# Fitting a minibinder to a DUF5666 domain-containing protein

A surface that mixes greasy and polar groups asks a binder to cover hydrocarbon without burying a hydroxyl or a charge that has no partner. This site, on a DUF5666 domain-containing protein from unclassified Acidobacteriota, combines a leucine-rich helix, a short helix with both polar and nonpolar side chains, and loops carrying arginines.

Nothing here was measured: the structures are predictions, and every verdict on binding was inferred from them.

Target sequence: MKLRRSVVASLLTLMVLLPMSSQVGFAHHSRAHYGTEESTTKGVVVEYKWRNPHVYVVWAVKDETGKATQWVGEMASLTSMIADGMRKDSLKMGDEITVIAFPSKNAGSSEALIKKITKADGTVVVDNSRVPNIRQP

Starting minibinder, 69 residues: MYQEMVDLIAEKMLKSEEFKKNIKKAYHIIADYLKAQAYKTGDEKYTRRYNFLDAFALDVFLLVEEKEQ

The two are predicted to dock like this:
């Protein structure tokens, strides 16, 4: 398969660079903070933090009773998000979005690990549902 | 040599949408492998390799985005 050969070539290109890694520090983020149960919310973007080590989206949700909750959604590194098709301008304050996410295990917390973001017009901003084992630690 | 590799890969990504898709796919495959090995083994070499790959790929991806604007 031609696609298979070209992917292999890309893998080899990046793997040659790995020995250069001895000089880079690291900070791990624990996935154990978030549960395995999906939550779906609709809200309005309050803030879009396009930065390392994690991209964050803050959105405000009003439920059917009128109660307002501000959610903070964690995403991956800039590199990972760009590879998934996100850009610096993918979201802005005021955008109406639907978010599928894994809420924090901490009761009362409005923190979540974002899986998918769709705009009101149907635009898919990001969709990690195609990645197997997205919930793995 | 680092910057030369960044420039080369970015140039290829700008010239080919197929290559762009493939390099992003390759990044995910290698990054996921390194993260899994770091978790499984606790060996810091996998963490260092992941951090380098992530930073290098970011330099490439940002250069491509800059040129596409």
């Amino acid at each position: 398969m031609k696609l298979r050969r070209s992917v292999v070539a890309s893998l080899l290109t990046l793997m040659v660079l790995l020995p250069m890694s001895s000089q880079v520090g690291f900070a791990h983020h624990s996935r154990a903070h978030y549960g395995t149960e999906e939550s779906t919310t609709k809200g309005v973007v309050v803030e879009y933090k396009w930065r390392n080590p994690h991209v964050y989206v803050v959105w405000a949700v009003k439920d059917e009773t009128g109660k307002a909750t501000q959610w903070v959604g964690e995403m991956a590194s800039l590199t990972s998000m760009i590879a998934d098709g996100m850009r610096k301008d993918s979201l802005k304050m005021g955008d109406e979005i639907t978010v599928i996410a894994f809420p924090s295990k901490n009761a009362g917390s409005s923190e979540a690990l974002i899986k998918k973001i769709t705009k009101a017009d149907g635009t898919v901003v990001v969709d990690n549902s195609r990645v197997p084992n997205i919930r793995q630690p | 040599m680092y910057q030369e590799m960044v420039d080369l890969i970015a140039e290829k990504m700008l010239k080919s949408e197929e290559f762009k898709k493939n390099i992003k796919k390759a990044y995910h495959i290698i990054a996921d492998y390194l993260k899994a090995q770091a978790y499984k083994t606790g060996d810091e070499k996998y963490t260092r390799r992941y951090n380098f790959l992530d930073a290098f790929a970011l330099d490439v991806f940002l250069l491509v985005e800059e040129k596409e604007q």

In the starting model, all three binder helices touched the target. Helix 1 lay against its hydrophobic N-terminal stretch, while helices 2 and 3 reached both that stretch and the region from S77 to D84. A script chose the edits, and each mutant was built from and compared with the running best, initially the starting design. Edits always refer to the binder, and target residues are identified as such.

## 1. R48H+R49Q

Replacing two arginines in helix 3 with R48H+R49Q had a negative predicted effect. R49 had rested against target L18 and S21, while R48 only grazed target S21, S22 and V24. The mutant could not be placed reliably. Both edits shortened a side chain and largely removed its charge, but their contributions could not be separated.

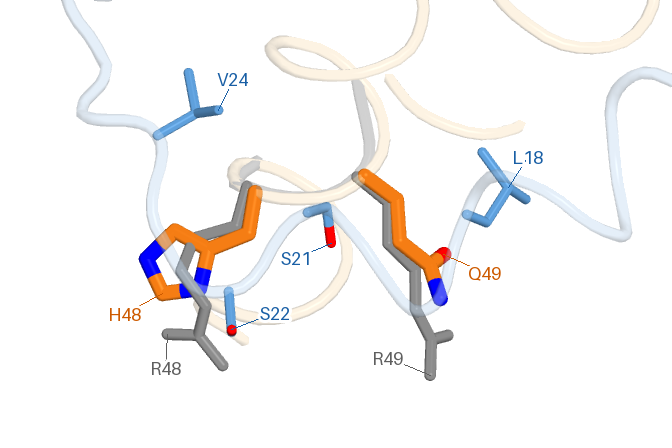
R48H+R49Q overlaid on the earlier pose, with old side chains in gray, new ones in orange, and target L18, S21, S22 and V24 in blue. Each close-up shows one of several predicted models, with close polar atoms joined by dashes; the text follows the consensus of the predictions, so the two can differ.

## 2. L53K

For L53K, the predicted effect was strongly negative. L53, in helix 3, had made a hydrophobic contact with target L14, and with lysine no dependable complex emerged. A charged amine is costly to bury against a leucine, which is a plausible explanation.

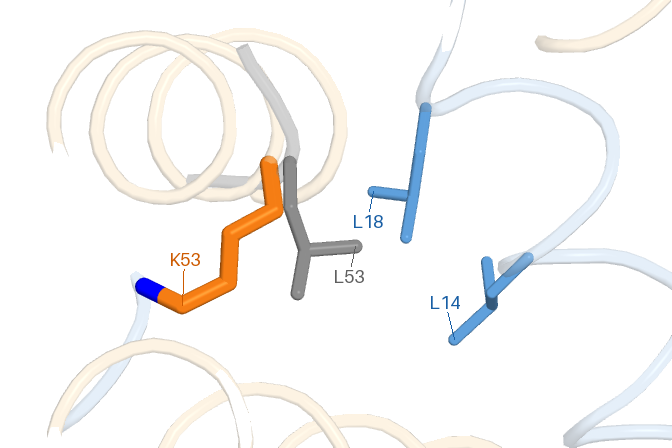
L53K overlaid on the earlier pose, near target L14 and L18.

## 3. A26I+N51V+E65Y

The predicted effect of A26I+N51V+E65Y was large and negative. A26, in helix 2, had fitted against target S10 and L11. In helix 3, N51 had touched target F26 and hydrogen-bonded to the backbone of target G25, while E65 only skimmed target I82, M86 and R87. The mutant's position was uncertain. Isoleucine may have crowded the alanine's space, and valine's side chain cannot hydrogen-bond, but neither edit was tested alone.

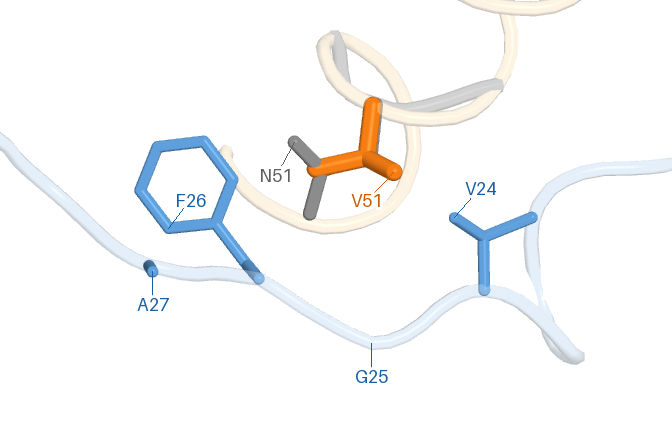
N51V overlaid on the earlier pose, beside target V24, G25, F26 and A27.

## 4. A26P+L34R+F52Q

A26P+L34R+F52Q also had a sharply negative predicted effect, leaving no trustworthy pose. Besides the A26 contacts, it altered L34 of helix 2, which lay on target L18, and F52 of helix 3, which lay among target L17, M20, S21 and V24. Proline tends to disrupt a helix, and the other edits put polar groups at largely greasy contacts. Any of them could have contributed.

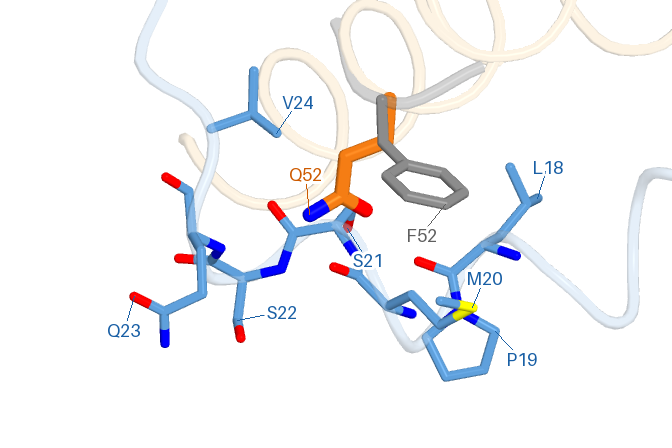
F52Q overlaid on the earlier pose, along the target stretch from L18 to V24.

## 5. N22F+I23Q+R48N

With N22F+I23Q+R48N, the predicted effect was heavily negative. In helix 2, N22 had hydrogen-bonded to target S6 and touched target V7, and I23 had leaned on target S10 and L14. The mutant found no well-defined placement. Losing a hydrogen-bonding amide, making a hydrophobic contact polar and shortening the peripheral R48 were all possible causes.

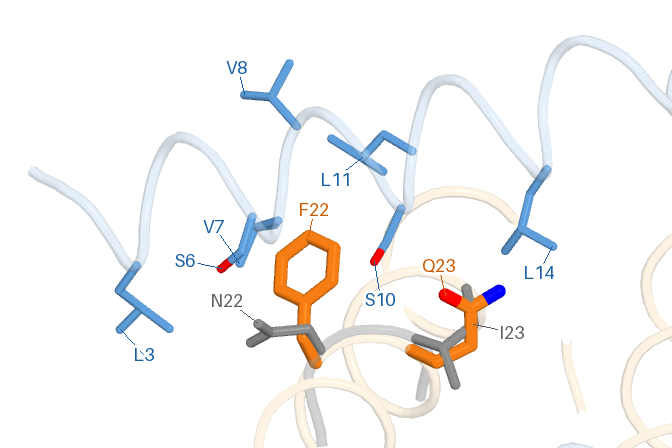
N22F+I23Q overlaid on the earlier pose, facing target S6, V7, S10 and L14.

## 6. R49N

On its own, R49N had a negative predicted effect. The contacts of R49 with target L18 and S21 gave way to an unresolved pose. Arginine has a long hydrocarbon stem that asparagine lacks, so lost reach or lost charge may have mattered, as with the glutamine in mutant 1.

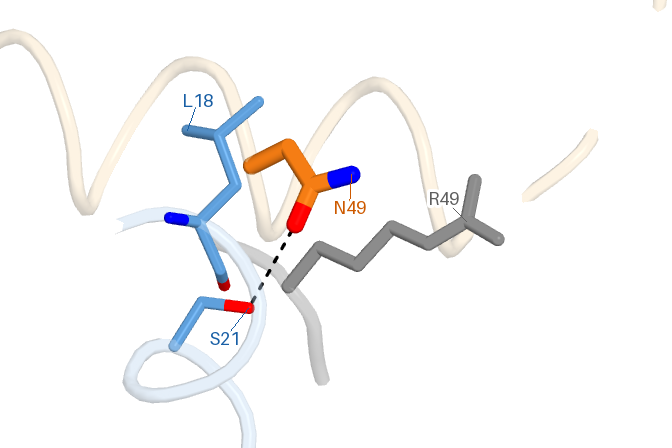
R49N with target L18 and S21.

## 7. K24E

The charge reversal K24E produced a large negative predicted effect. K24, in helix 2, had sat against target A83, and the mutant could not be docked with confidence. Target D84 is next in sequence, so a glutamate may have met repulsion, though no modelled contact showed this.

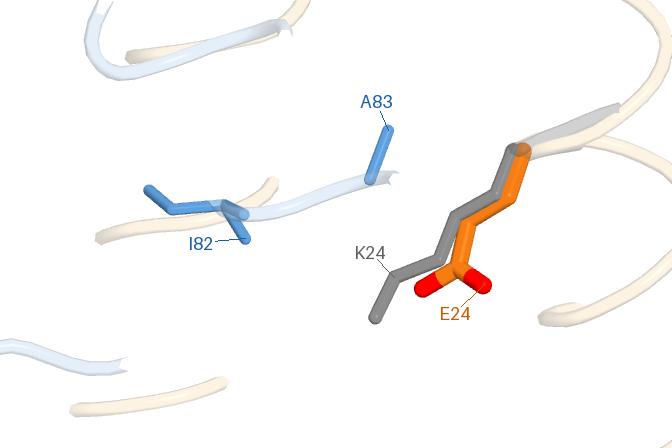
K24E overlaid on the earlier pose, next to target I82 and A83.

## 8. R48E

Another reversal, R48E, came out negative in its predicted effect, again without a reliable complex. R48 had only brushed target S21, S22 and V24, none of them charged. These faint contacts do not explain the result.

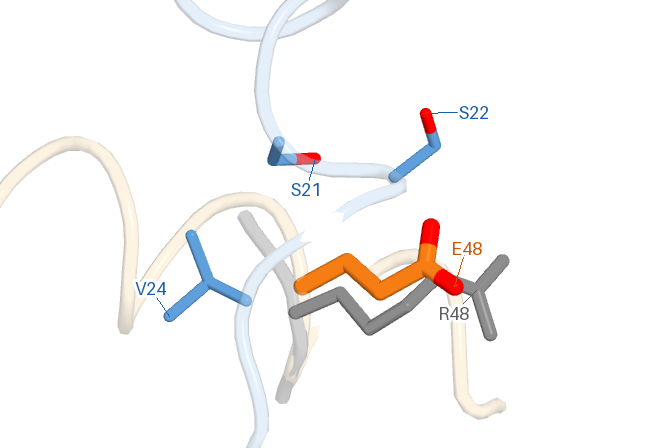
R48E overlaid on the earlier pose, near target S21, S22 and V24.

## 9. R49T+F52L+F61Y

The predicted effect was strongly negative for R49T+F52L+F61Y, all in helix 3. R49 and F52 had faced the target stretch from L17 to V24, while F61 had covered target T79, I82 and A83. No convincing pose remained. Threonine shortened position 49, leucine removed a ring, and tyrosine added a hydroxyl at a mostly nonpolar contact, so no single edit could be blamed.

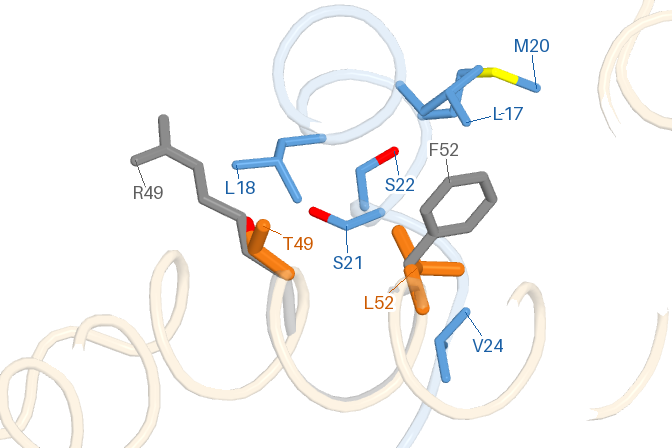
R49T+F52L overlaid on the earlier pose, by target L17, L18, M20, S21 and V24.

## 10. F19S+Y27G+R48I

F19S+Y27G+R48I carried a large negative predicted effect, and its placement was unclear. F19 in helix 2 had only grazed target S10, and R48 was similarly marginal, but Y27 in helix 2 had spread across target T79, S80 and A83. Glycine removes that ring and weakens helices, making Y27G a reasonable but unproven suspect.

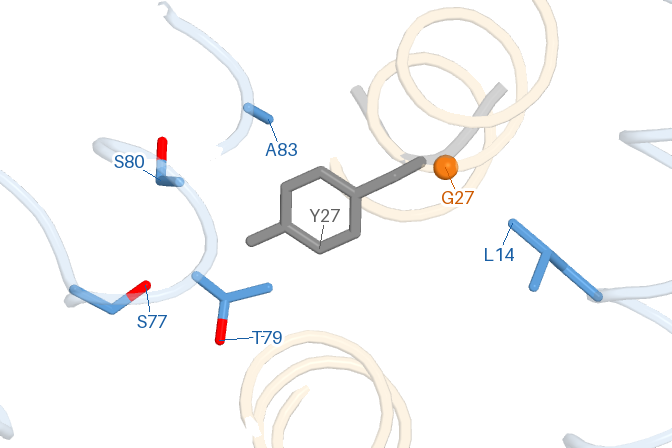
Y27G overlaid on the earlier pose, opposite target T79, S80 and A83.

## 11. F52L

Taken alone, F52L had a positive predicted effect and became the running best. Where F52 had touched target L17, M20, S21 and V24, the leucine kept no consistent contact. Binder M5, I9 and I23 also let go of target L17, T13 and L14, respectively, while binder E65 came to rest on target R87.

Lost contacts do not readily explain a gain, although the smaller side chain may have let the binder settle better against the target's short helix. The same edit was present in mutant 9, which points to its companions, or the combination, as the trouble there.

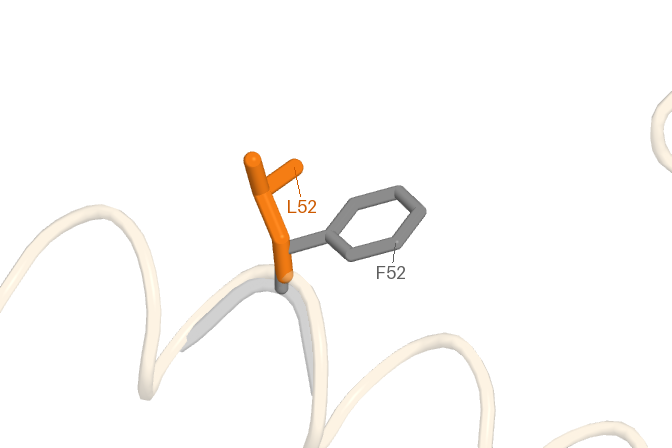
F52L with the old binder overlaid on the new pose and no target residue close enough to draw.

## 12. K24Y+Y39R+L58G

For K24Y+Y39R+L58G, the predicted effect was positive, and all three edits joined the running best. K24 had touched target A83 and hydrogen-bonded to the backbone of target I82. Tyrosine gave up that bond and lay against both residues, a sensible match of ring to nonpolar surface. Position 39, in helix 2, went from brushing target H28 to brushing target I134.

In helix 3, L58 had pressed on target T79, whereas G58 hydrogen-bonded to it through the backbone, perhaps because removing the side chain allowed a closer approach. Binder D54 regained a hydrogen bond to target S77 seen in the starting model, and binder F61 lost touch with target A83. The credit belongs to the set.

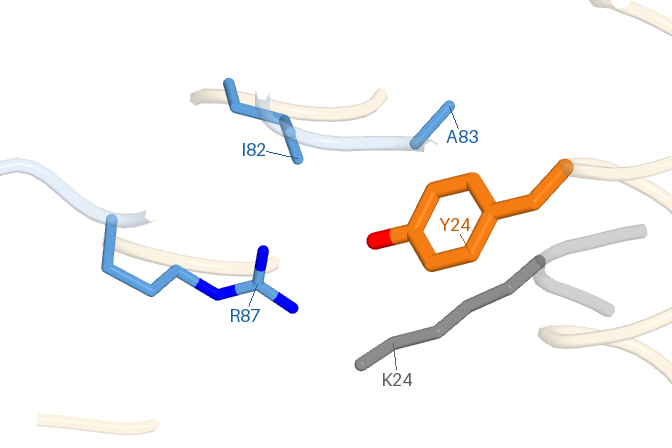
K24Y with target I82, A83 and R87.

## 13. F61M+L62I

Although it kept both side chains hydrophobic, F61M+L62I had a severely negative predicted effect. In helix 3, F61 had covered target T79 and I82, and L62 had also met target I82. The mutant lacked a credible pose. Shape may matter here, since methionine has no flat ring and isoleucine branches closer to the backbone than leucine.

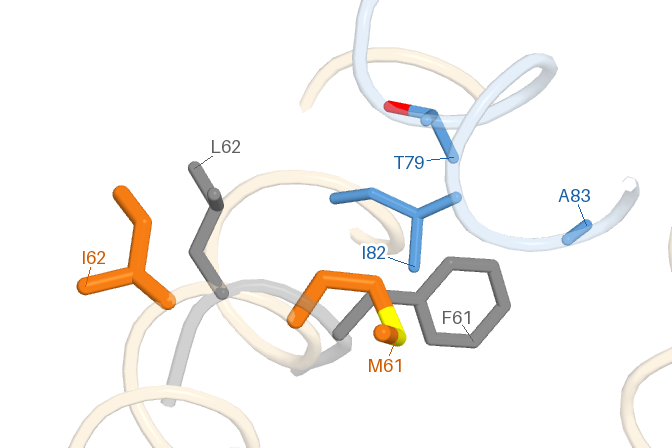
F61M+L62I overlaid on the earlier pose, around target T79, I82 and A83.

## 14. Y24N+E65K

Y24N+E65K gave a strongly negative predicted effect. Y24 had rested on target I82 and A83, while E65 lay along target R87 and formed a salt bridge with it. The new complex was poorly defined. Asparagine offers less nonpolar surface than tyrosine, and lysine would put a positive charge beside the arginine. Either or both could have hurt.

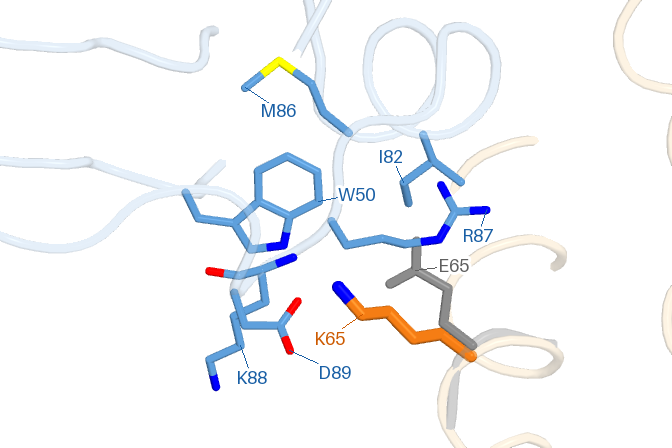
E65K overlaid on the earlier pose, near target I82, M86 and R87.

## 15. Y27I+N51T+E65M

The predicted effect of Y27I+N51T+E65M was steeply negative, with no secure placement. The edits removed the Y27 ring from target T79, S80 and A83, changed an N51 that now only skimmed target M20, and ruled out the E65 salt bridge to target R87. As in mutant 10, loss of the tyrosine coincided with a large setback, though again it was not isolated.

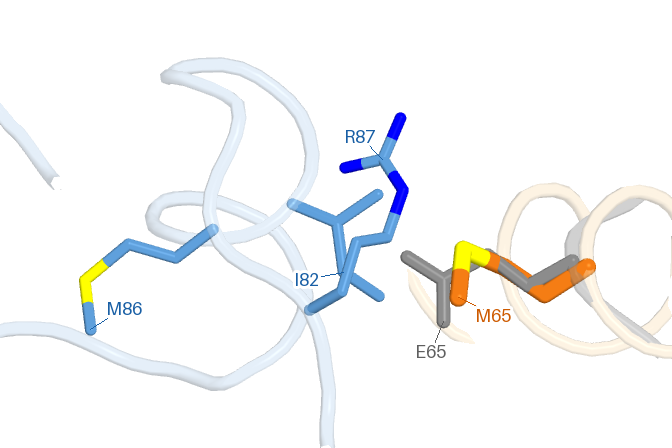
E65M overlaid on the earlier pose, beside target I82, M86 and R87.

## 16. K20R+D54N

Two conservative edits, K20R+D54N, had a large negative predicted effect and left the pose in doubt. K20, in helix 2, had no lasting target contact. D54, in helix 3, had hydrogen-bonded to target S77 and T79, also engaging T79 through a backbone hydrogen bond and packing. A carboxylate accepts hydrogen bonds from hydroxyls more strongly than a neutral amide does, so D54N seems the likelier cause.

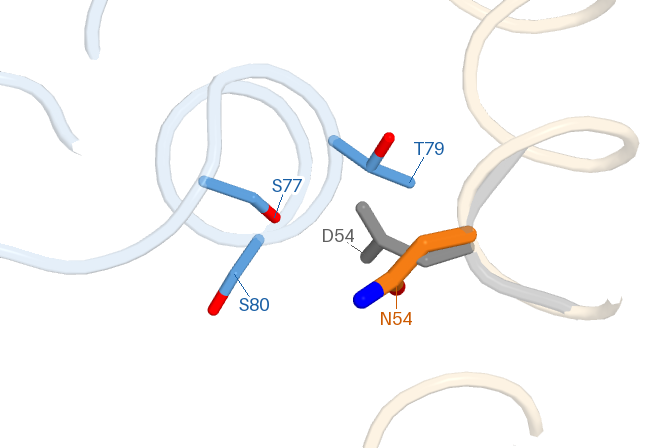
D54N overlaid on the earlier pose, facing target S77, T79 and S80.

## 17. K35D+E65L

With K35D+E65L, the predicted effect was positive, and the pair was carried into the running best. K35, in helix 2, had no stable contact by this stage, though in the starting model it had sat near the like-charged target R31. Aspartate formed a salt bridge with that arginine and touched target I134. L65 surrendered the salt bridge to target R87 but still lay against it and also packed against target I82.

The pose shifted, adding hydrogen bonds from binder Y27 to target S80 and from binder R39 to the backbone of target Q136. Neither edit was isolated, but the salt bridge at position 65 was evidently dispensable in this combination.

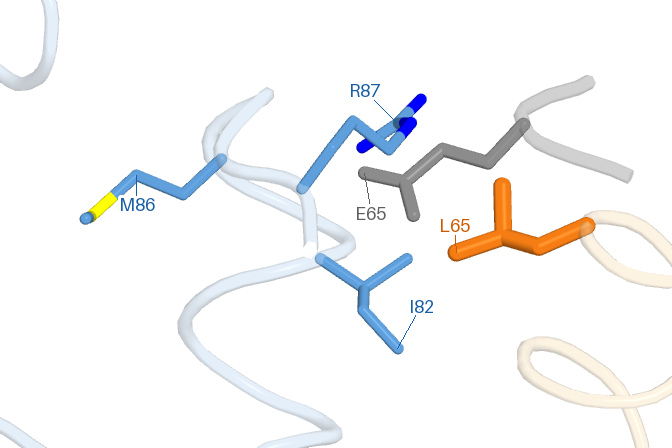
E65L with target I82, M86 and R87.

## 18. L62N

L62N had a negative predicted effect. Leucine had packed against target I82, which asparagine hardly reached. Binder Y27 lost its hydrogen bond to target S80, and binder D35 lost contact with target I134. New contacts, of binder H28 with target R130 and binder N51 with target F26, apparently did not compensate. A short amide was probably a poor cover for the isoleucine.

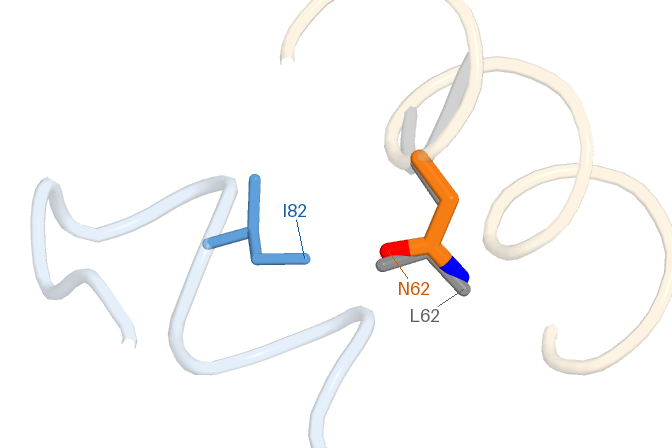
L62N beside target I82, with the old binder overlaid on the new pose.

## What the predictions favor

The best design overall was mutant 17, which carried K24Y+K35D+Y39R+F52L+L58G+E65L. Its predicted binding was far better than that of the start, and its interface was modelled with confidence.

Final sequence: MYQEMVDLIAEKMLKSEEFKKNIYKAYHIIADYLDAQARKTGDEKYTRRYNLLDAFAGDVFLLVLEKEQ

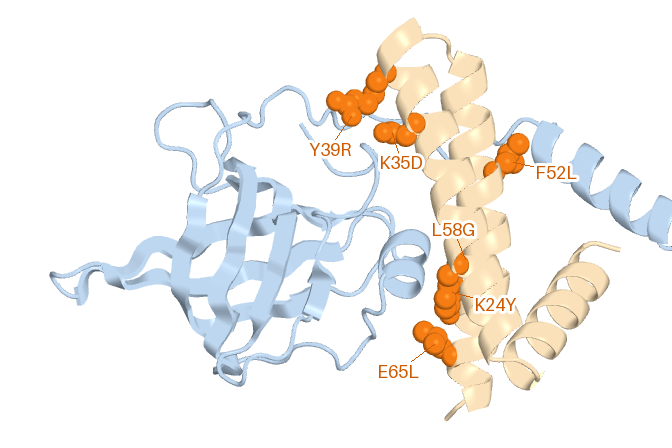
The final complex, with the target in pale blue, the binder in pale orange, and side chains that differ from the start as orange spheres.

The predictions favor a hydrophobic cover over the target's short helix. Binder Y24, F61, L62 and L65 surrounded target I82, with Y24, Y27 and H28 on target A83. Aromatic rings at 24, 27 and 61 and leucines at 62 and 65 suited this patch, although only position 62 had its final residue tested by a single edit.

Alongside that cover, they favor matched polar partners: binder D54 with target S77 and T79, the G58 backbone with target T79, Y27 with target S80, H28 with target D84, and D35 with target R31. Binder D32 and R39 hydrogen-bonded to the backbone of the target's C-terminal loop, though R39 remained near the like-charged target R31. On the target's N-terminal stretch, binder M5, F56 and L52 ended up against L11, L12 and M20, respectively, and leucine was preferred to phenylalanine at 52.

The single edits argue against glutamate at binder position 24 or 48, lysine at 53, and asparagine at 49 or 62. The combined edits suggest, less firmly, that a binder should keep the aspartate at 54 and the rings at 27 and 61, and avoid a positive charge at 65 beside target R87.